Interviewer: A loop lysine stands out at this site on the target, a putative pre-16S rRNA nuclease from the Patescibacteria group. The binder is a nanobody, and both chains are numbered sequentially.

Target: MNILGIDYGTKNIGLAINNDTEIAFPFRSISAGENAVEEIKDVCDEEMIDEIVLGMPTKMNRSQGTLAEEIKEFAEKLKEEINLPLEFEDELLSSEMTKKMMEDYSGKYDKDAVEAAVILQTFLDKNV

Starting nanobody: QVKLEESGGGSVQTGGSLRLTCAASGRTLMINTMGWFRQAPGKEREFVSGINWFDGSTGYADSVKGRFTISRDNAKNTVDLQMNSLKPEDTAIYYCAASRVIVVNLEPEDIDYWGQGTQVTVSS

Here is the predicted structure of the unmutated complex.
Amino acid sequence: MNILGIDYGTKNIGLAINNDTEIAFPFRSISAGENAVEEIKDVCDEEMIDEIVLGMPTKMNRSQGTLAEEIKEFAEKLKEEINLPLEFEDELLSSEMTKKMMEDYSGKYDKDAVEAAVILQTFLDKNV
Amino acid sequence: QVKLEESGGGSVQTGGSLRLTCAASGRTLMINTMGWFRQAPGKEREFVSGINWFDGSTGYADSVKGRFTISRDNAKNTVDLQMNSLKPEDTAIYYCAASRVIVVNLEPEDIDYWGQGTQVTVSS
């Protein structure tokens, strides 16, 4: 099962994939904006994605309610345009080993993509 | 799921020029950096040049700086290596390489896809 992990941001959106494994890999980032959903649709089509996992702010980040609202609006757009199952995942629930492993990608991989990989790995660890 | 096909190899005398082309096909949205490695007889595969597919930044091994120029054509999904002022030491099998990393100074462990290789021979 191919799963796309998404780390939404107001400027940049990070993407990660698992390539039918239990291990998340950073993919790339894209610009947030009116073309973002179409670009993600293209990725889903080319990488044969079966499900989307979208990061959601934790309780510690709830003072930033505007971002949570943006993520929910983005999720509705994704559901409407891509027609794939979509789950939310809380980034701060990821394991310390998962975060350490993803830090080893820094410097060679896109930082937003690595953050998306932490989100996707958290989901995989709970559901595989 | 990514296929890399090299062309343009061959034989040339010292001081001559060759142009290598690598065509990428398949699931190429994953690729952020492409480049060239080479392997001379009895030696390890070594980095030659790299180019970031999206911002066009480039990297070169010290041994080829000023003589080789890497370029890309996003419309054709190709990467070229223009090799000028060739020396016998440039004799090797040249491999196209593609990677998900964003850095242009590549190591073999960074490479997700390799081409089949094309022979370059530089005679005295």

How do they meet?

Designer: That lysine, Lys108, and its neighbor Tyr109 meet the binder's CDR3 loop. CDR1 and CDR2 lie by the target's strand residues Phe27 and Arg28, and CDR1 also reaches Glu46 and Glu47 on a helix. All structures and outcomes here are computed, with no experimental confirmation.

Interviewer: Each mutant is compared with the best design so far, the reference. How does histidine in place of Asn32, with leucine in place of Arg100, change affinity?

Designer: The prediction lowers it. Asn32 in CDR1 grazes the target's Phe27 and Arg28, while Arg100 in CDR3 rests on its Phe25. The mutant has no reliable placement, so I can't say which mutation matters.

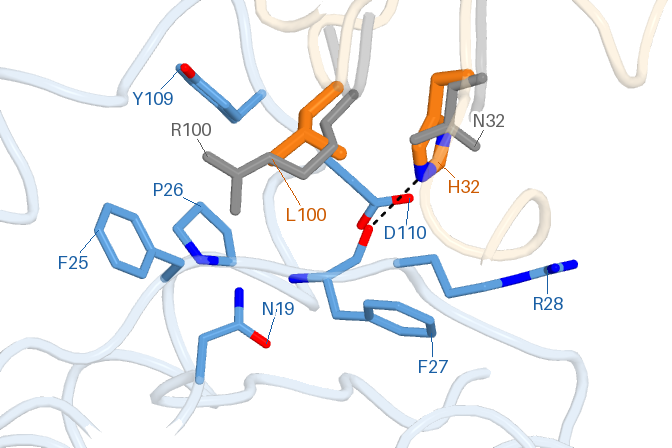
Histidine in place of Asn32 and leucine in place of Arg100 near target Phe25, Phe27 and Arg28, with old side chains gray, new ones orange and target residues blue. Each close-up shows one of several predicted models, with close polar atoms joined by dashes; the text goes by what most predictions agree on, which may be fewer bonds.

Interviewer: With arginine in place of Thr28 and leucine in place of Val101, how does the binder compare?

Designer: It is predicted to bind worse. The binder's Thr28 makes a backbone hydrogen bond to the target's Glu46, and Val101 sits against Lys108 and Tyr109. Larger side chains may fit poorly, but the mutant's pose is uncertain.

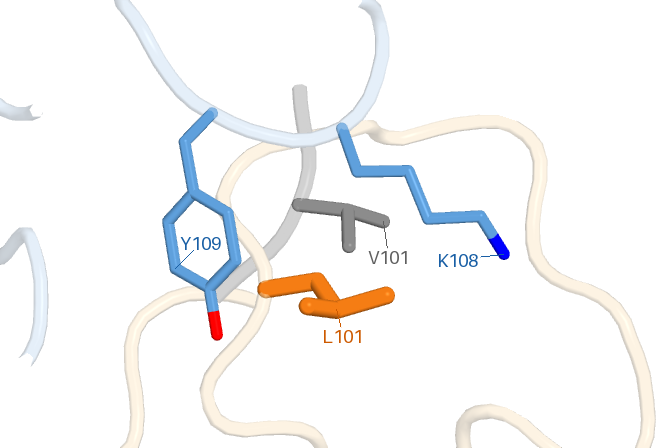
Leucine in place of Val101, beside target Lys108 and Tyr109.

Interviewer: What is your estimate for glutamine in place of Leu29 and leucine in place of Phe54?

Designer: Weaker binding, by this estimate. Leu29 touches the target's Asp42 and Glu46, and its backbone bonds to Arg28 and Glu46. Phe54 in CDR2 lies against that arginine. Losing the ring could matter, though no dependable pose shows it.

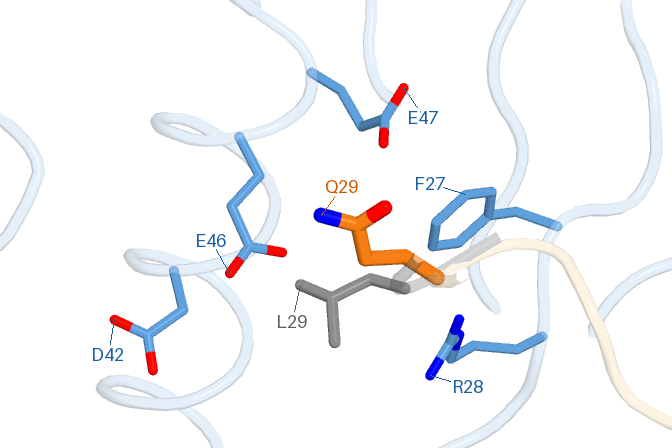
Glutamine in place of Leu29, near target Arg28, Asp42 and Glu46.

Interviewer: How do aspartate in place of Glu109 and glycine in place of Asp110 affect affinity?

Designer: They are expected to lower it. The binder's Glu109 has no stable contact, but its Asp110 forms a salt bridge with the target's Lys108. Glycine removes that charge, a plausible cause, though the mutant can't be placed confidently.

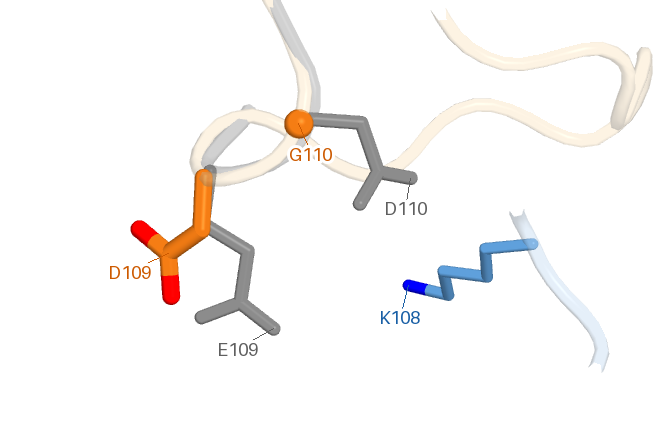
Aspartate in place of Glu109 and glycine in place of Asp110, overlaid on the earlier pose beside target Lys108.

Interviewer: After phenylalanine in place of Met30 and threonine in place of Val103, how does it compare?

Designer: Modelled binding is worse. Met30 leans on the target's Phe27 and Val103 on its Lys108. No clear pose emerges to explain the loss, and the starting design remains the reference.

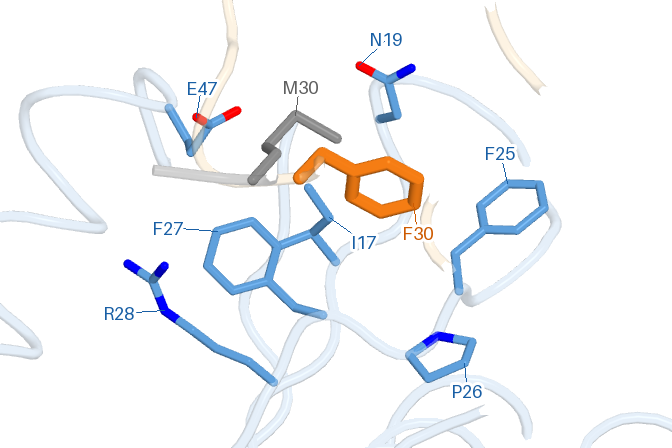
Phenylalanine in place of Met30, near target Phe27 and Glu47.

Interviewer: Does threonine in place of Ile102 strengthen, weaken or preserve binding?

Designer: Strengthens it, by this estimate, making this the new reference. Isoleucine already pairs backbones with the target's Lys108 and touches Tyr109. Threonine keeps both contacts, adds hydrogen bonds to the backbones of the target's Lys108 and Asp110, and also touches and bonds to that aspartate's side chain. Its hydroxyl seems to satisfy polar groups that isoleucine cannot.

Elsewhere, the binder's Val103 gains a backbone bond to Lys108, and Asn32 now bonds to and rests against the target's Arg28. The binder's Arg27 and Thr28 lose some helix contacts.

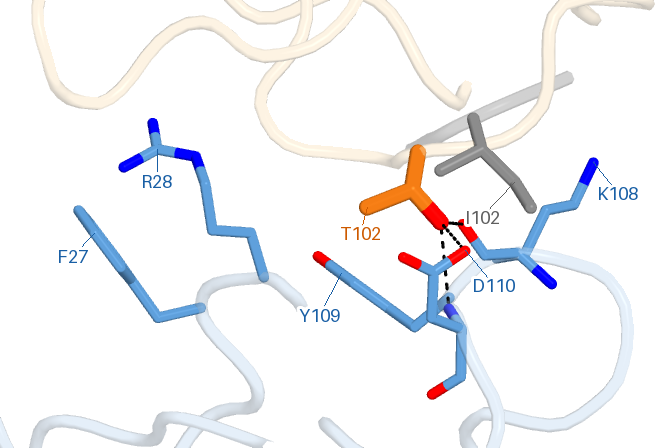
Threonine in place of Ile102, beside target Lys108, Tyr109 and Asp110.

Interviewer: What do tyrosine in place of Leu29 and glutamine in place of Val103 do to affinity?

Designer: They lower it sharply in the prediction. Leu29 now nestles against the target's Val43 and Glu46, while Val103 runs along Lys108. Both replacements are larger, so crowding is possible, but the pose is too uncertain to tell.

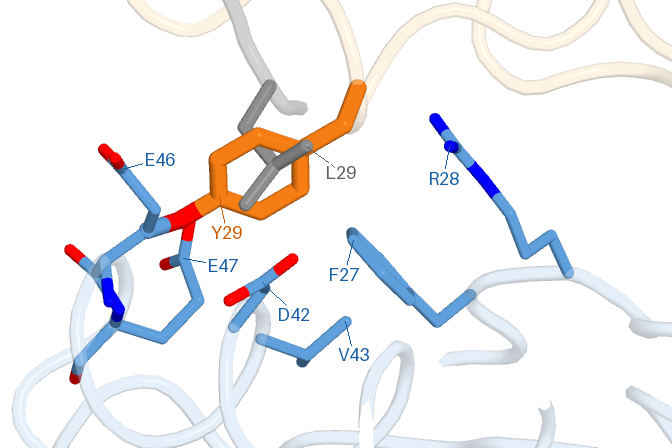
Tyrosine in place of Leu29, near target Arg28, Val43 and Glu46.

Interviewer: With tryptophan in place of Phe54, how does the binder compare?

Designer: It is predicted to bind comparably, so the reference stays. Either ring lies against the target's Arg28, as aromatics often do with arginine, while Leu29 loses touch with Val43. A bigger ring brings no apparent benefit.

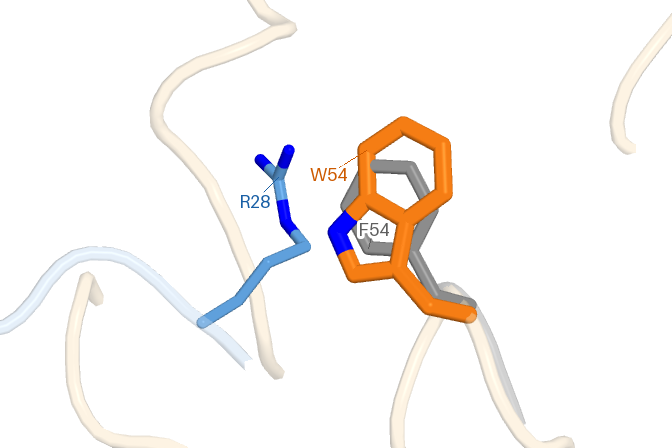
Tryptophan in place of Phe54, beside target Arg28.

Interviewer: Your estimate for glycine in place of Leu29 and tyrosine in place of Phe54?

Designer: Stronger binding, by this estimate, and both carry forward. Glycine gives up leucine's packing, but keeps the backbone bond to the target's Arg28 and adds one to Glu46. Tyrosine still lies against Arg28 and now hydrogen-bonds to it. Either mutation could be responsible.

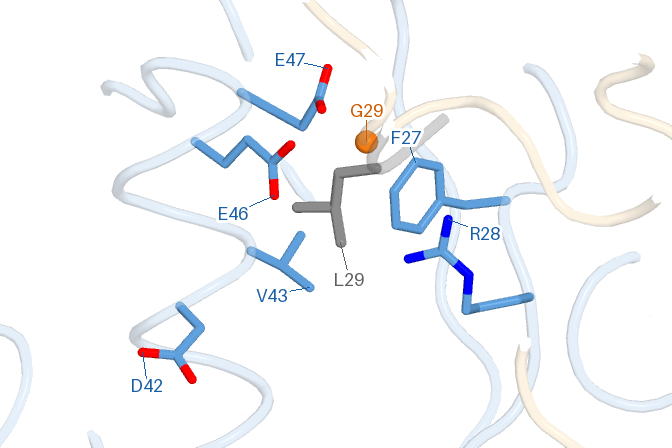
Glycine in place of Leu29, near target Arg28, Val43 and Glu46.

Interviewer: How does proline in place of Met30, with threonine in place of Val103, change affinity?

Designer: The prediction raises it, giving a new reference. Methionine touches the target's Ile17, Phe27 and Glu47; proline keeps only Glu47, but may stiffen CDR1. Threonine retains valine's contacts with Lys108 and adds one with Gly107. It also appears in the earlier weaker mutant with phenylalanine at 30, so its partner or background may matter.

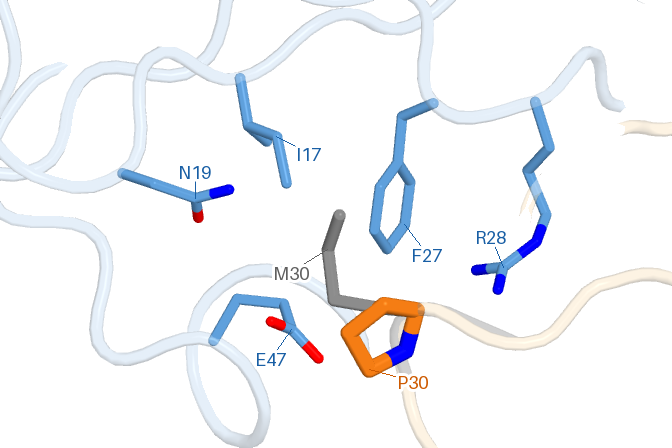
Proline in place of Met30, near target Ile17, Phe27 and Glu47.

Interviewer: After arginine in place of Val101 and asparagine in place of Asp110, how does it compare?

Designer: Predicted binding is far worse, with no trustworthy pose. Both binder residues contact the target's Lys108. Adding positive charge beside a lysine while removing a salt-bridge partner is plausibly unfavorable.

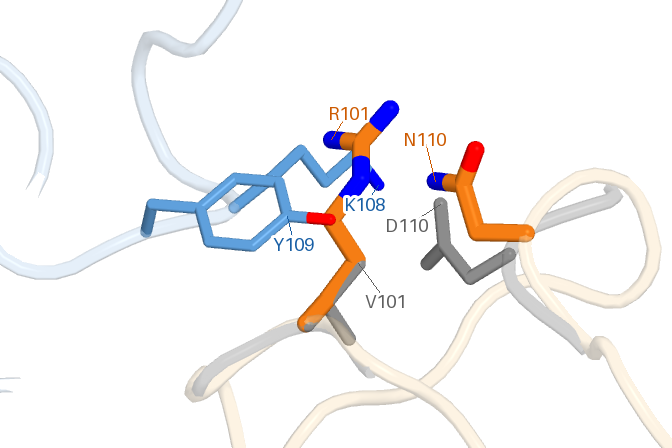
Arginine in place of Val101 and asparagine in place of Asp110, overlaid on the earlier pose beside target Lys108 and Tyr109.

Interviewer: Do phenylalanine in place of Pro30 and valine in place of Thr103 strengthen, weaken or preserve binding?

Designer: Weaken it, by this estimate. Phenylalanine trades proline's contact with the target's Glu47 for one with Phe27. Valine makes the same contacts as threonine, which hints that position 30 matters more, without isolating it.

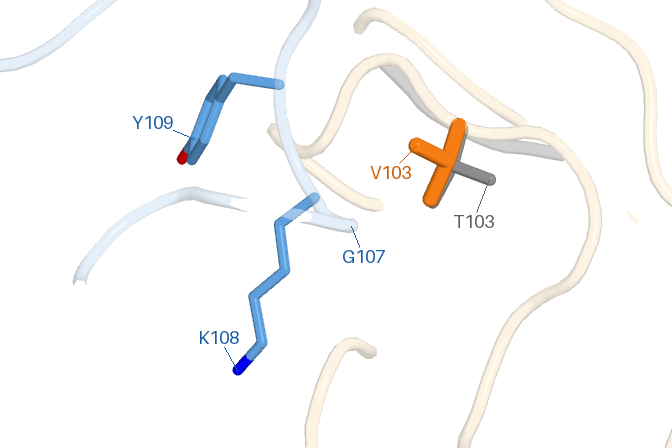
Valine in place of Thr103, beside target Gly107 and Lys108.

Interviewer: How does asparagine in place of Tyr54 change affinity?

Designer: It is expected to lower it. Tyrosine both covers and bonds to the target's Arg28, whereas asparagine hardly reaches it. Thr103 also loses touch with Gly107. Polarity alone appears insufficient.

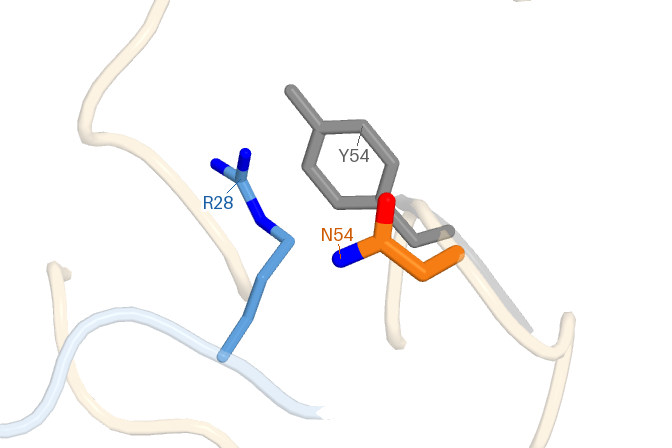
Asparagine in place of Tyr54, beside target Arg28.

Interviewer: And with leucine in place of Tyr54, how does the binder compare?

Designer: Modelled binding is far worse. Leucine still touches the target's Arg28 but offers neither ring nor hydrogen bond, and Thr103 again loses Gly107. The contacts don't explain why the drop exceeds asparagine's.

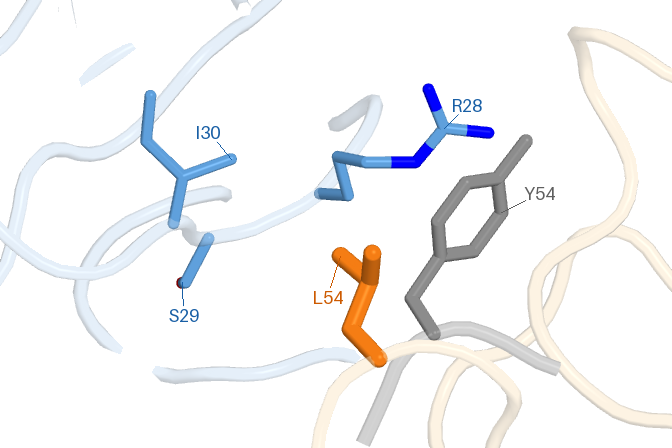
Leucine in place of Tyr54, near target Arg28, Ser29 and Ile30.

Interviewer: What do you estimate for arginine in place of Pro30 and glutamate in place of Thr103?

Designer: Weaker binding, by this estimate. Arginine keeps the contact with the target's Glu47, adds a salt bridge to it and bonds to Asn19. The binder's Arg27 gains a bond to Glu46's backbone. Glutamate keeps threonine's contacts but forms no salt bridge with Lys108. Meanwhile, Thr102 loses its side-chain contacts with the target's Asp110, which may outweigh the gains.

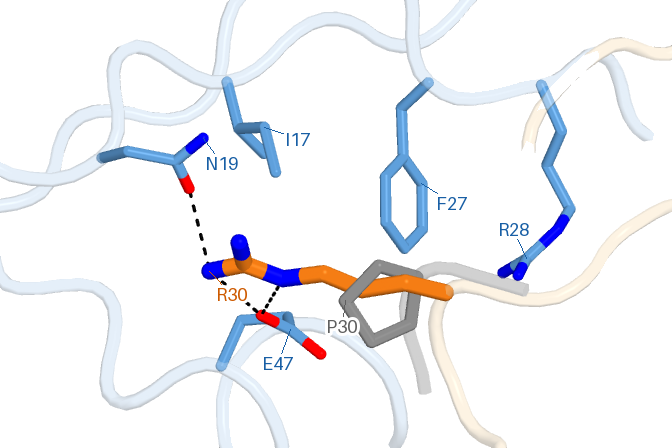
Arginine in place of Pro30, near target Asn19 and Glu47.

Interviewer: How do leucine in place of Val101 and isoleucine in place of Thr102 change affinity?

Designer: They lower it greatly in the prediction, leaving no convincing pose. Valine's fit against the target's Lys108 and Tyr109 may be disturbed, and isoleucine lacks threonine's hydroxyl for bonding to that loop. This agrees with threonine's earlier gain, though leucine may contribute.

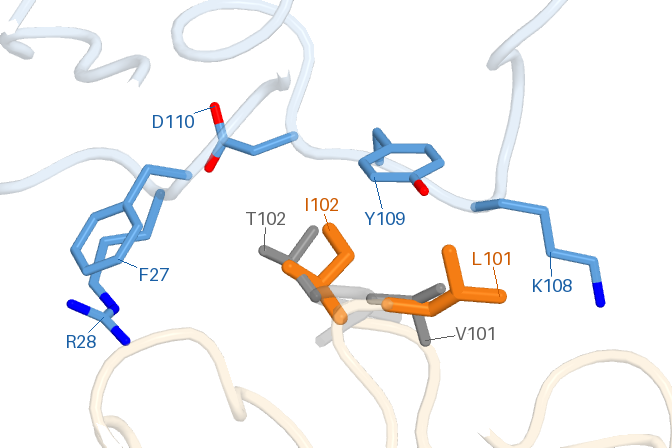
Leucine in place of Val101 and isoleucine in place of Thr102, near target Lys108, Tyr109 and Asp110.

Interviewer: Which design comes out best?

Designer: The one carrying Gly29, Pro30, Tyr54, Thr102 and Thr103. It is predicted to bind far better than the start, with moderate confidence in its interface.

Final nanobody: QVKLEESGGGSVQTGGSLRLTCAASGRTGPINTMGWFRQAPGKEREFVSGINWYDGSTGYADSVKGRFTISRDNAKNTVDLQMNSLKPEDTAIYYCAASRVTTVNLEPEDIDYWGQGTQVTVSS

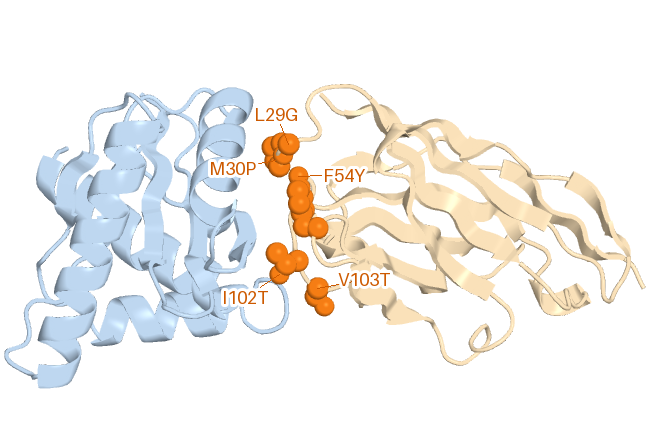
The final complex, with the target pale blue, the binder pale orange and side chains that differ from the start as orange spheres.

Interviewer: What does this target want from a binder?

Designer: Along the target's Lys108 loop, the predictions favor backbone pairing from binder positions 102 and 103, with a small hydroxyl-bearing side chain at 102 reaching the target's Asp110. That threonine is the clearest individual gain. Compact Val101 and Thr103 lie alongside, while the binder's acidic Glu107 and Asp110 pair with the lysine.

At the target's Arg28, they favor an aromatic at 54, with tyrosine adding a hydrogen bond and Asn32 supplying another. Near the helix, they favor Gly29 and Pro30, with the binder's Arg27 forming a salt bridge to Glu47.

Avoid leucine or asparagine at 54. The evidence against larger residues at 29, 101 and 103, phenylalanine or arginine at 30, and removing the binder's charge at 110 is less direct, since those mutations come only in pairs.